Target, a DUF6966 domain-containing protein from an unclassified Arthrobacter: MEILSPAAEVSALNIQQPVEEIRDEILSAAAAVRAAARLENDEWRSGVAARIEELFAGVTEAGDLRERAADCLGLYGGMGSFSDVGTELMSDAVSKLRVPLVRARAFEAE

Starting minibinder: DESLREVIREFFRHKRFFYFEFSPLLRDYRRSGGGGGEARRDFRRRLRRLLRAFRRWIRRFRRRFLRVLRA

A model of the two together, with the target as the first chain:
């Protein structure tokens, strides 16, 4: 009886994704947004991306990860939002950042 | 030459950014229990700074909005 169920394997994978891994995904994706914004001279998004990097640098606690992700996800939405962009490069970068932010907001391994 | 759509878009951009800055400020205050004199003074100081910046932006926005409506 050593075969683990799929549910037990999913639980083990959640334990193996520590706060720092999701934080690093966010930092990497935010840096990509900042780079794209600089290429397109979008100072606002470059600044917001840098602020997001500041928010997650050094995060080690699940509560901080969730709370800061919730703050960032408030920037997403419709007209005038962080995702309201006119180029494919920026749209792709901003959308890719949303993915780890959603995972961070939903993080429950504590 | 500013279109009405672009002016409205900038309004929502600024509104979202205000909440982005406000949420952690309020959370820090609530975690202090809201009872310490230093925590309350710090919250009021940071909130005044944020509101001052927002009011400055609102005044500029109103002028632009009215200019667009007159065009």
């Amino acid at each position: 009886m050593e075969i683990l169920s799929p549910a037990a394997e999913v639980s083990a994978l959640n334990i193996q994704q520590p706060v720092e891994e999701i934080r690093d995904e966010i930092l990497s994706a935010a840096a990509a947004v900042r780079a794209a914004a600089r290429l397109e001279n979008d100072e606002w998004r470059s600044g917001v991306a840098a602020r997001i990097e500041e928010l997650f640098a050094g995060v080690t606690e699940a509560g901080d990860l969730r709370e800061r992700a919730a703050d960032c996800l408030g920037l997403y939405g419709g007209m005038g939002s962080f995702s309201d962009v006119g180029t494919e490069l920026m749209s792709d970068a901003v959308s890719k950042l949303r993915v780890p932010l959603v995972r961070a907001r939903a993080f429950e391994a504590e | 030459d500013e279109s009405l759509r672009e002016v409205i878009r900038e309004f929502f951009r600024h509104k979202r950014f205000f909440y982005f800055e406000f949420s952690p400020l309020l959370r820090d205050y609530r975690r202090s229990g809201g009872g310490g004199g230093e925590a309350r003074r710090d919250f009021r100081r940071r909130l005044r700074r944020l509101l001052r910046a927002f009011r400055r932006w609102i005044r500029r926005f109103r002028r632009r909005f009215l200019r667009v409506l007159r065009a």

Every structure and binding outcome here comes from prediction, and nothing was measured.

## Design 1: R9L and F12L

Both changes are in the binder's first helix. R9 lies against the target's loop residues M79 and G80 and forms a salt bridge with its D84, while F12 rests on the same methionine.

This design ranks worse than the start, which remains the working design. Its placement on the target is too uncertain to read new contacts. Leucine is a reasonable neighbour for methionine but cannot pair with aspartate, so the missing salt bridge is a plausible cost.

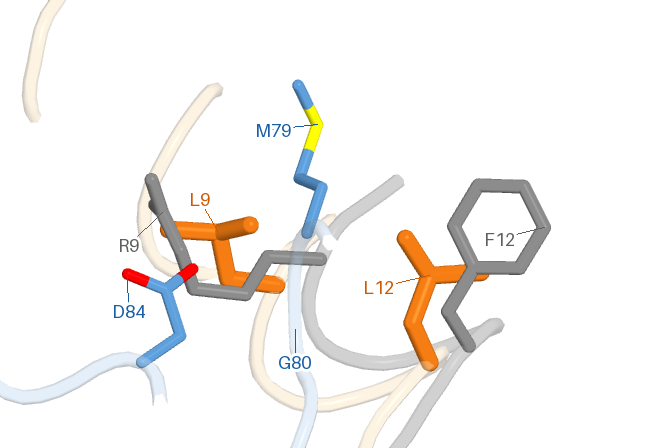
R9L and F12L beside target M79, G80 and D84, with old side chains in gray, new ones in orange and target residues in blue. The close-ups each come from a single predicted structure, whose polar contacts are dashed; the text goes by what most predictions agree on, which may be fewer bonds.

## Design 2: R9K and R27D

R9K keeps a positive charge at the position facing target D84. R27D reverses the charge of a first-helix arginine that forms salt bridges with the target's helical residues E67 and D71.

Predicted affinity falls sharply, and both changes are dropped. No reliable binding pose emerges. An aspartate facing these carboxylates would turn attraction into repulsion, making R27D the likelier cause, though the lysine may also contribute.

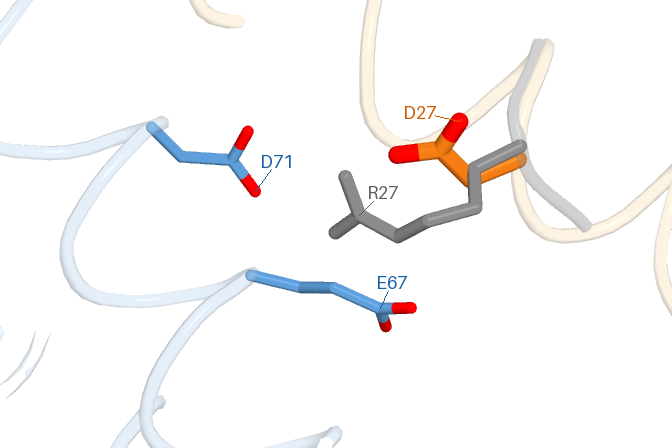
R27D overlaid on the starting pose, near target E67 and D71.

## Design 3: F12L, R13H and R27Y

In the working design, F12 touches target M79, and R27 pairs with target E67 and D71. Binder R13 lies against the target's W44 and G80, close to the like charge of its R45.

Together the changes are predicted to be strongly deleterious, and the binder has no well-defined position. Histidine could ease the repulsion from target R45, but tyrosine cannot supply the salt bridges of binder R27, which may matter more.

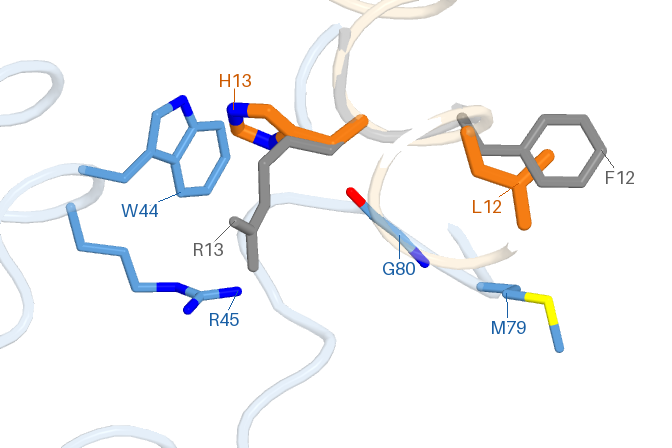
R13H and F12L overlaid on the starting pose, with target W44, R45, M79 and G80.

## Design 4: P24A and R31M

Binder P24 interrupts the first helix's backbone hydrogen bonding and only grazes target D71. Farther along, binder R31 forms a salt bridge with target E67.

Predicted binding is weaker, so the working design stands. The new contacts are unresolved. Alanine generally suits a helix better than proline, but any such benefit may be outweighed by placing an uncharged methionine at an acidic patch.

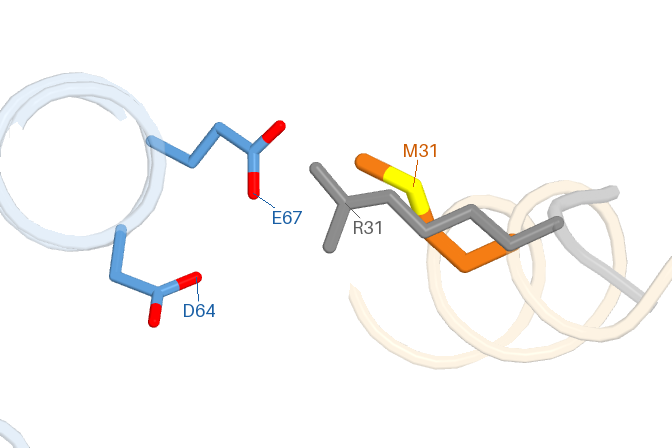
R31M overlaid on the starting pose, near target D64 and E67.

## Design 5: F17Y and E21F

These binder positions lie a helical turn apart and face the same target helix. F17 contacts the target's V48, and E21 pairs with its R51.

The design ranks far worse and is set aside, with no trustworthy model of the complex. Tyrosine may bring a hydroxyl into a nonpolar contact, while phenylalanine gives up a salt bridge and adds bulk. Either could account for the loss.

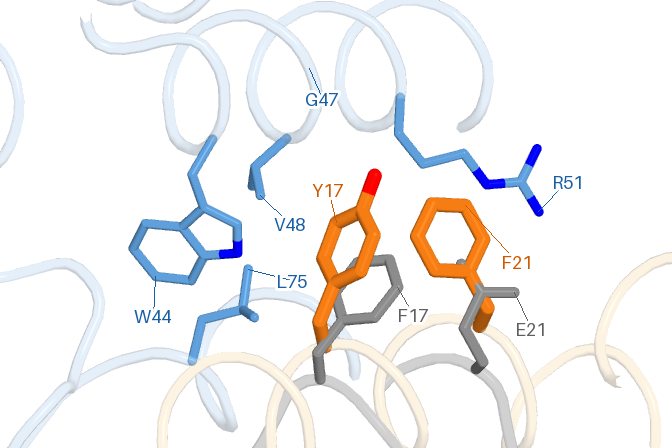
F17Y and E21F with target W44, G47, V48, R51 and L75.

## Design 6: R9M and F20L

R9M removes the charge that pairs with target D84. F20L replaces a ring in the middle of the binder's first helix that nestles among target R51, L55, D71, C72 and L75.

There is a large fall in predicted affinity, and neither change is kept. The pose is uncertain. Leucine is hydrophobic, but it probably cannot cover this site between target helices as a broad, flat ring does. The lost charge at binder position 9 could add to the damage.

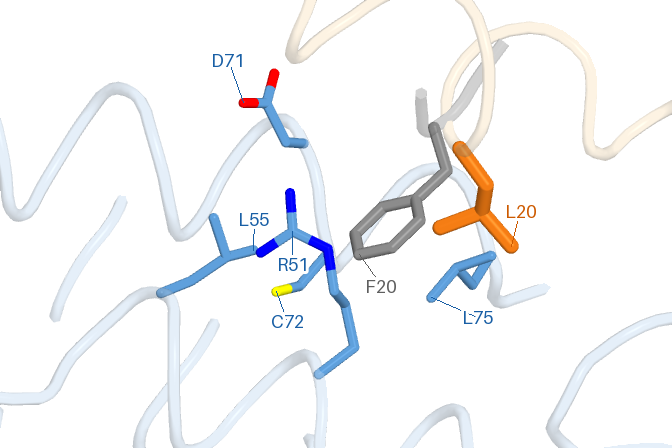
F20L overlaid on the starting pose, among target R51, L55, D71, C72 and L75.

## Design 7: R13H and R31A

Both changes remove a binder arginine. R13 touches target W44 and G80 near target R45, and R31 pairs with target E67.

The pair is predicted to be deleterious, leaving the working design unchanged. No dependable contacts can be assigned. As in design 4, the loss accompanies removal of the charge at binder position 31, although a poor fit of histidine is also possible.

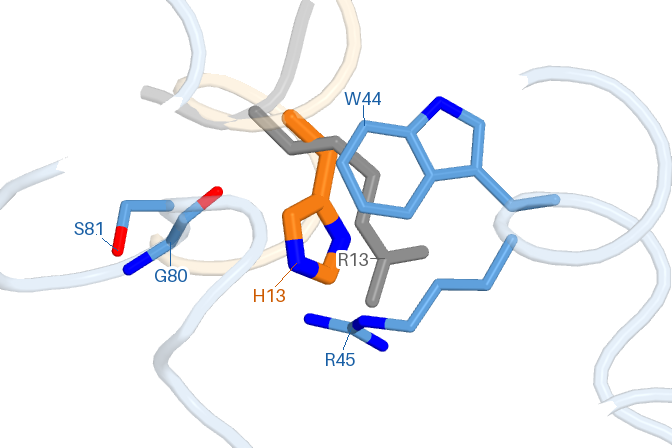
R13H near target W44, R45, G80 and S81.

## Design 8: R13T, R16N and E21Q

Binder R16 lies against target L75 and S81 and hydrogen-bonds to the backbone of target M79. It changes along with R13, which contacts target W44 and G80, and E21, the partner of target R51.

Predicted binding is much weaker, and the changes are discarded. The prediction does not settle on a pose. Threonine and asparagine may be too short to reach the surfaces the arginines covered, and glutamine keeps glutamate's shape without its charge.

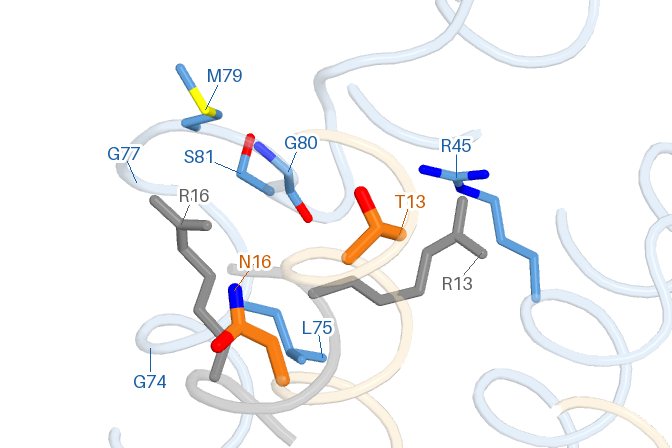
R16N and R13T with target R45, L75 and the loop around M79.

## Design 9: R16E, F20Y and R31Q

R16E reverses the charge of the binder residue touching target L75, M79 and S81. F20Y adds a hydroxyl to the ring between target L55 and L75, and R31Q neutralizes the partner of target E67.

This combination ranks far below the working design and yields no credible pose. Glutamate cannot donate arginine's hydrogen bond to the target backbone, and the tyrosine hydroxyl may be hard to bury. The separate costs are unknown.

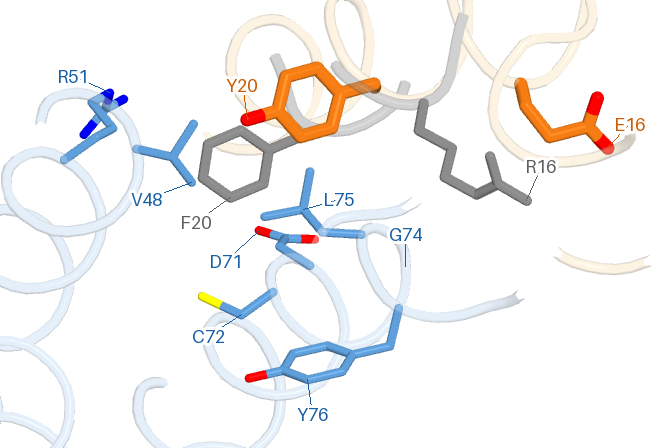
F20Y and R16E overlaid on the starting pose, with target V48, R51, D71, C72 and L75 among their neighbours.

## Design 10: F12N, R16Y and P24V

Binder F12 rests on target M79, R16 contacts target L75 and S81 and the M79 backbone, and P24 makes only marginal contact with target D71.

Predicted affinity rises greatly, and this becomes the working design with all three changes.

N12 now hydrogen-bonds to the backbone of target M79. Y16 spreads across target L75, G77, G80 and S81 and hydrogen-bonds to the backbone of target G78. V24 fits against target L55 and D71. Elsewhere, binder D28 gains a salt bridge with target R68, and binder R31 reaches target D64. Less favorably, binder R13 loses touch with target G80, and R46 in the binder's second helix approaches the like-charged target R51.

Glycines leave a loop's backbone exposed, which likely suits a flat ring and polar side chains able to hydrogen-bond to it. Valine adds nonpolar contact, and removing proline may let the helix settle closer. The gain belongs to the set, since none of these changes is tested alone.

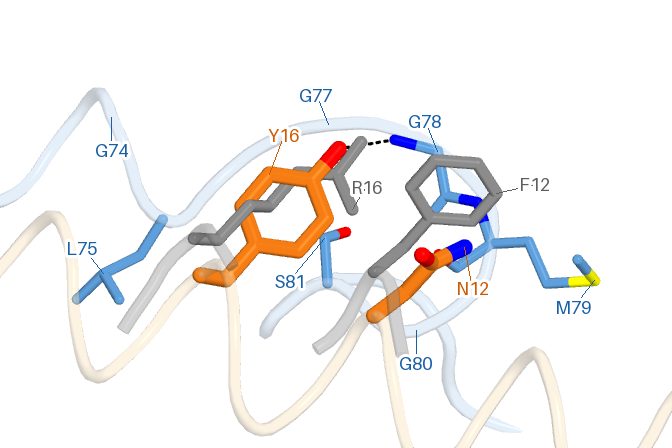
R16Y and F12N beside target L75 and the loop from G77 to S81.

## Design 11: R9A, Y16W and F20L

In the working design, R9 touches target M79 and pairs with target D84. Y16 covers the target's glycine-rich loop, and F20 sits between target L55 and L75.

The changes are predicted to be highly deleterious and are not carried forward. Their contacts cannot be established. Tryptophan is bulkier than tyrosine and lacks its hydroxyl, so it may fit the loop poorly. The other changes repeat the losses of charge and ring in design 6, which could suffice.

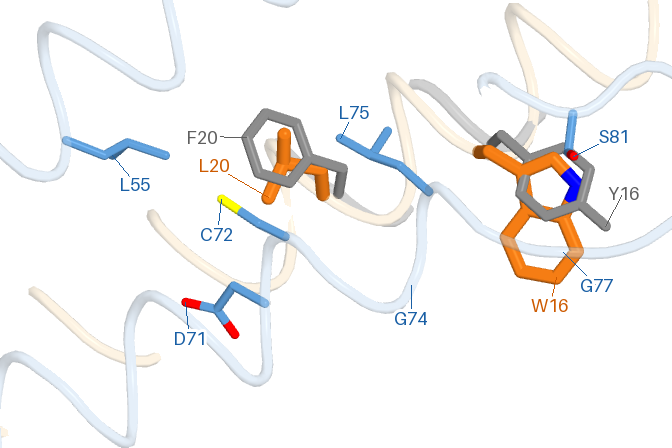
Y16W and F20L with target L55, D71, C72, G74, L75, G77 and S81.

## Design 12: R9S and F20R

Serine replaces the binder arginine that pairs with target D84, and arginine replaces the ring touching target R51, L55, D71, C72 and L75.

Predicted affinity falls steeply, so design 10 remains the working design. The complex is poorly defined. An arginine at binder position 20 could in principle pair with target D71, but it would also put a charge among leucines and near target R51. Serine, meanwhile, cannot replace the salt bridge.

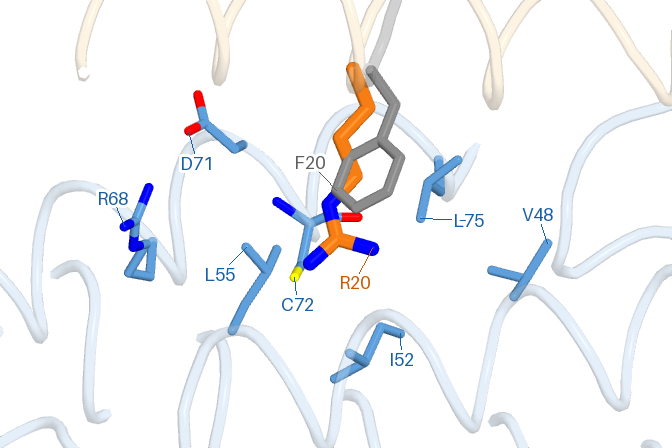
F20R overlaid on the working design's pose, with target V48, I52, L55, R68, D71, C72 and L75.

## Design 13: R13Q and F20I

Binder R13 contacts target W44 and still lies near target R45. Binder F20 occupies the site lined by target L55, C72 and L75.

The result ranks much worse, and the pair is left behind. With no secure pose, the reason is an inference: isoleucine branches near the backbone and lacks the ring's reach, so it may leave the site underfilled. This result says little about glutamine on its own.

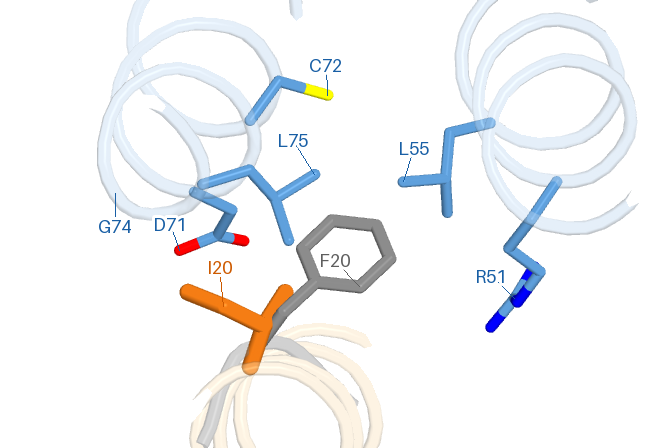
F20I overlaid on the working design's pose, among target R51, L55, D71, C72, G74 and L75.

## Design 14: R9K and R31E

Binder R9 contacts target M79 and D84. In the working design, R31 lies against target D64, forms salt bridges with it and target E67, and hydrogen-bonds to the backbone of target G63.

Predicted binding is far weaker, and the working design is retained. K9 preserves the salt bridge with target D84 and touches target M79 and G80. E31, however, loses the arginine's interactions and sits near the like charge of target D64. Binder D28 also loses its bridge to target R68, and binder Y16 its contact with target L75.

Because lysine keeps the contacts at its position, the charge reversal is the more likely cause, perhaps shifting the helix enough to disturb distant contacts.

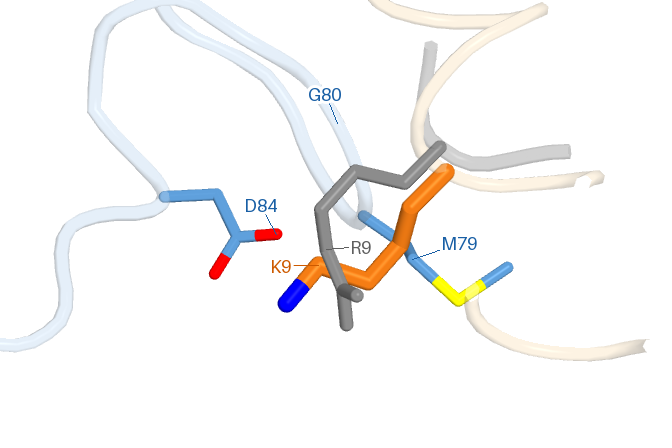
R9K beside target M79, G80 and D84.

## Design 15: F20K and R31K

Lysine replaces both the binder ring between target L55 and L75 and the arginine that pairs with target D64 and E67.

The design ranks far worse and is not kept. Its binding geometry is unresolved. K31 retains the charge that suits the acidic patch, so suspicion falls mainly on K20, a flexible, charged side chain at a largely nonpolar site.

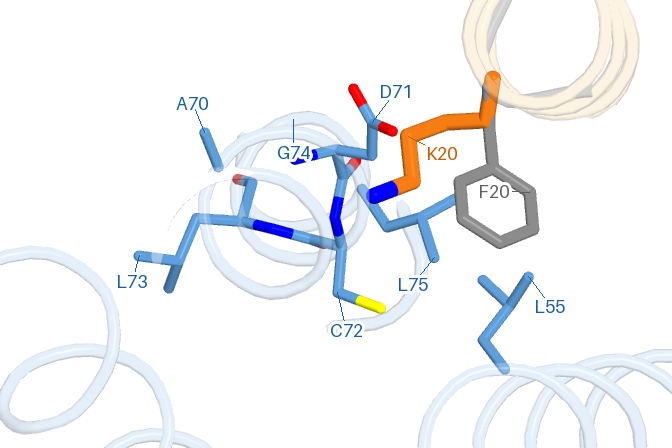
F20K overlaid on the working design's pose, near target L55 and residues A70 to L75.

## Design 16: R5W and F20V

Binder R5, near the start of the first helix, now only brushes target M79. F20 contacts target R51, L55, D71, C72 and L75.

A large drop in predicted affinity leaves the working design in place. The model offers no firm pose, so the effect of tryptophan is unclear. Valine is much smaller than phenylalanine and probably leaves a gap, consistent with the leucine and isoleucine designs.

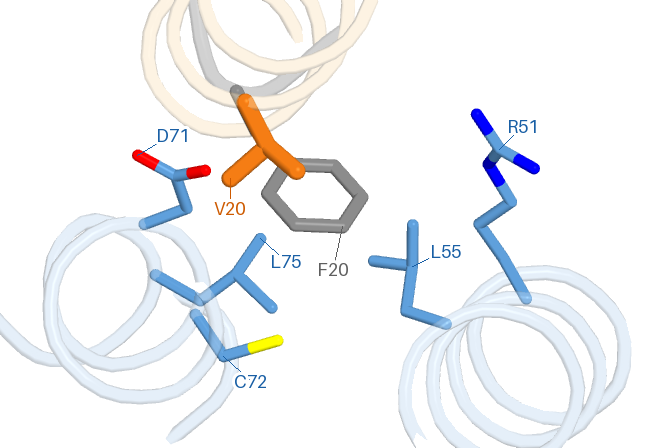
F20V among target R51, L55, D71, C72 and L75.

## Design 17: R13Q and W57A

Binder R13 touches target W44 close to target R45. W57, in the binder's second helix, has no consistent contact with the target.

Predicted binding is stronger, and both changes enter the working design. Q13 keeps the contact with target W44 and regains the one with target G80, without placing a positive charge near target R45. A57 also makes no lasting target contact. Binder R31 no longer rests against target D64, though their salt bridge remains.

Relief of repulsion by a neutral side chain that is still long is a plausible reason, but an indirect effect of W57A cannot be excluded. The result also points to F20I as the main problem in design 13.

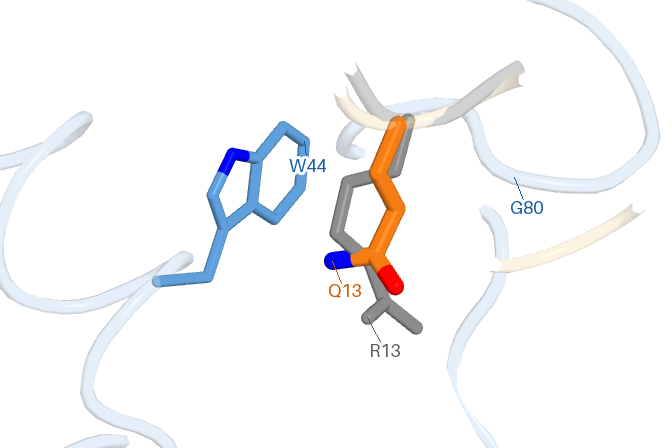
R13Q beside target W44 and G80.

## The final design and what the target favors

Design 17 is the best overall. It carries F12N, R13Q, R16Y, P24V and W57A, ranks far better than the start, and has a confidently predicted interface.

Final sequence: DESLREVIREFNQHKYFFYFEFSVLLRDYRRSGGGGGEARRDFRRRLRRLLRAFRRAIRRFRRRFLRVLRA

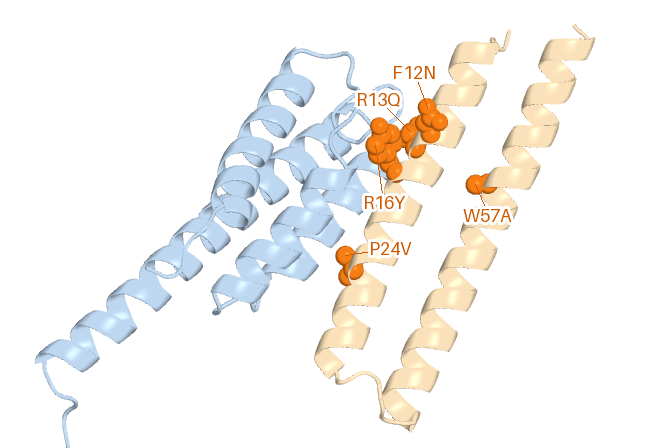
The final complex, with the target in pale blue, the binder in pale orange and side chains that differ from the start as orange spheres.

The predictions favor a binder that presents one helix to the target, with a nonpolar centre and matched charges toward its ends. At the centre, they favor phenylalanine at binder position 20, against target L55, C72 and L75. Every design replacing it, whether with an aliphatic residue, a basic residue or tyrosine, ranks far worse, although each carries other changes too. Binder F17 against target V48 and V24 against target L55 extend this core.

At the target's glycine-rich loop, the favored combination is binder N12 and Y16, which hydrogen-bond to the backbone, with a neutral Q13 reaching target W44 and G80. Binder I8 and R9 contact target M79, and position 9 appears to need a positive charge for target D84.

The other favored charge pairs are binder E21 with target R51, binder R27 with target E67 and D71, binder D28 with target R68, and binder R31 with target D64. The predictions argue against shrinking or charging the central ring, removing these salt bridges, and above all putting acidic residues at binder positions 27 or 31. The closeness of binder R46 to target R51 remains an untested possible liability.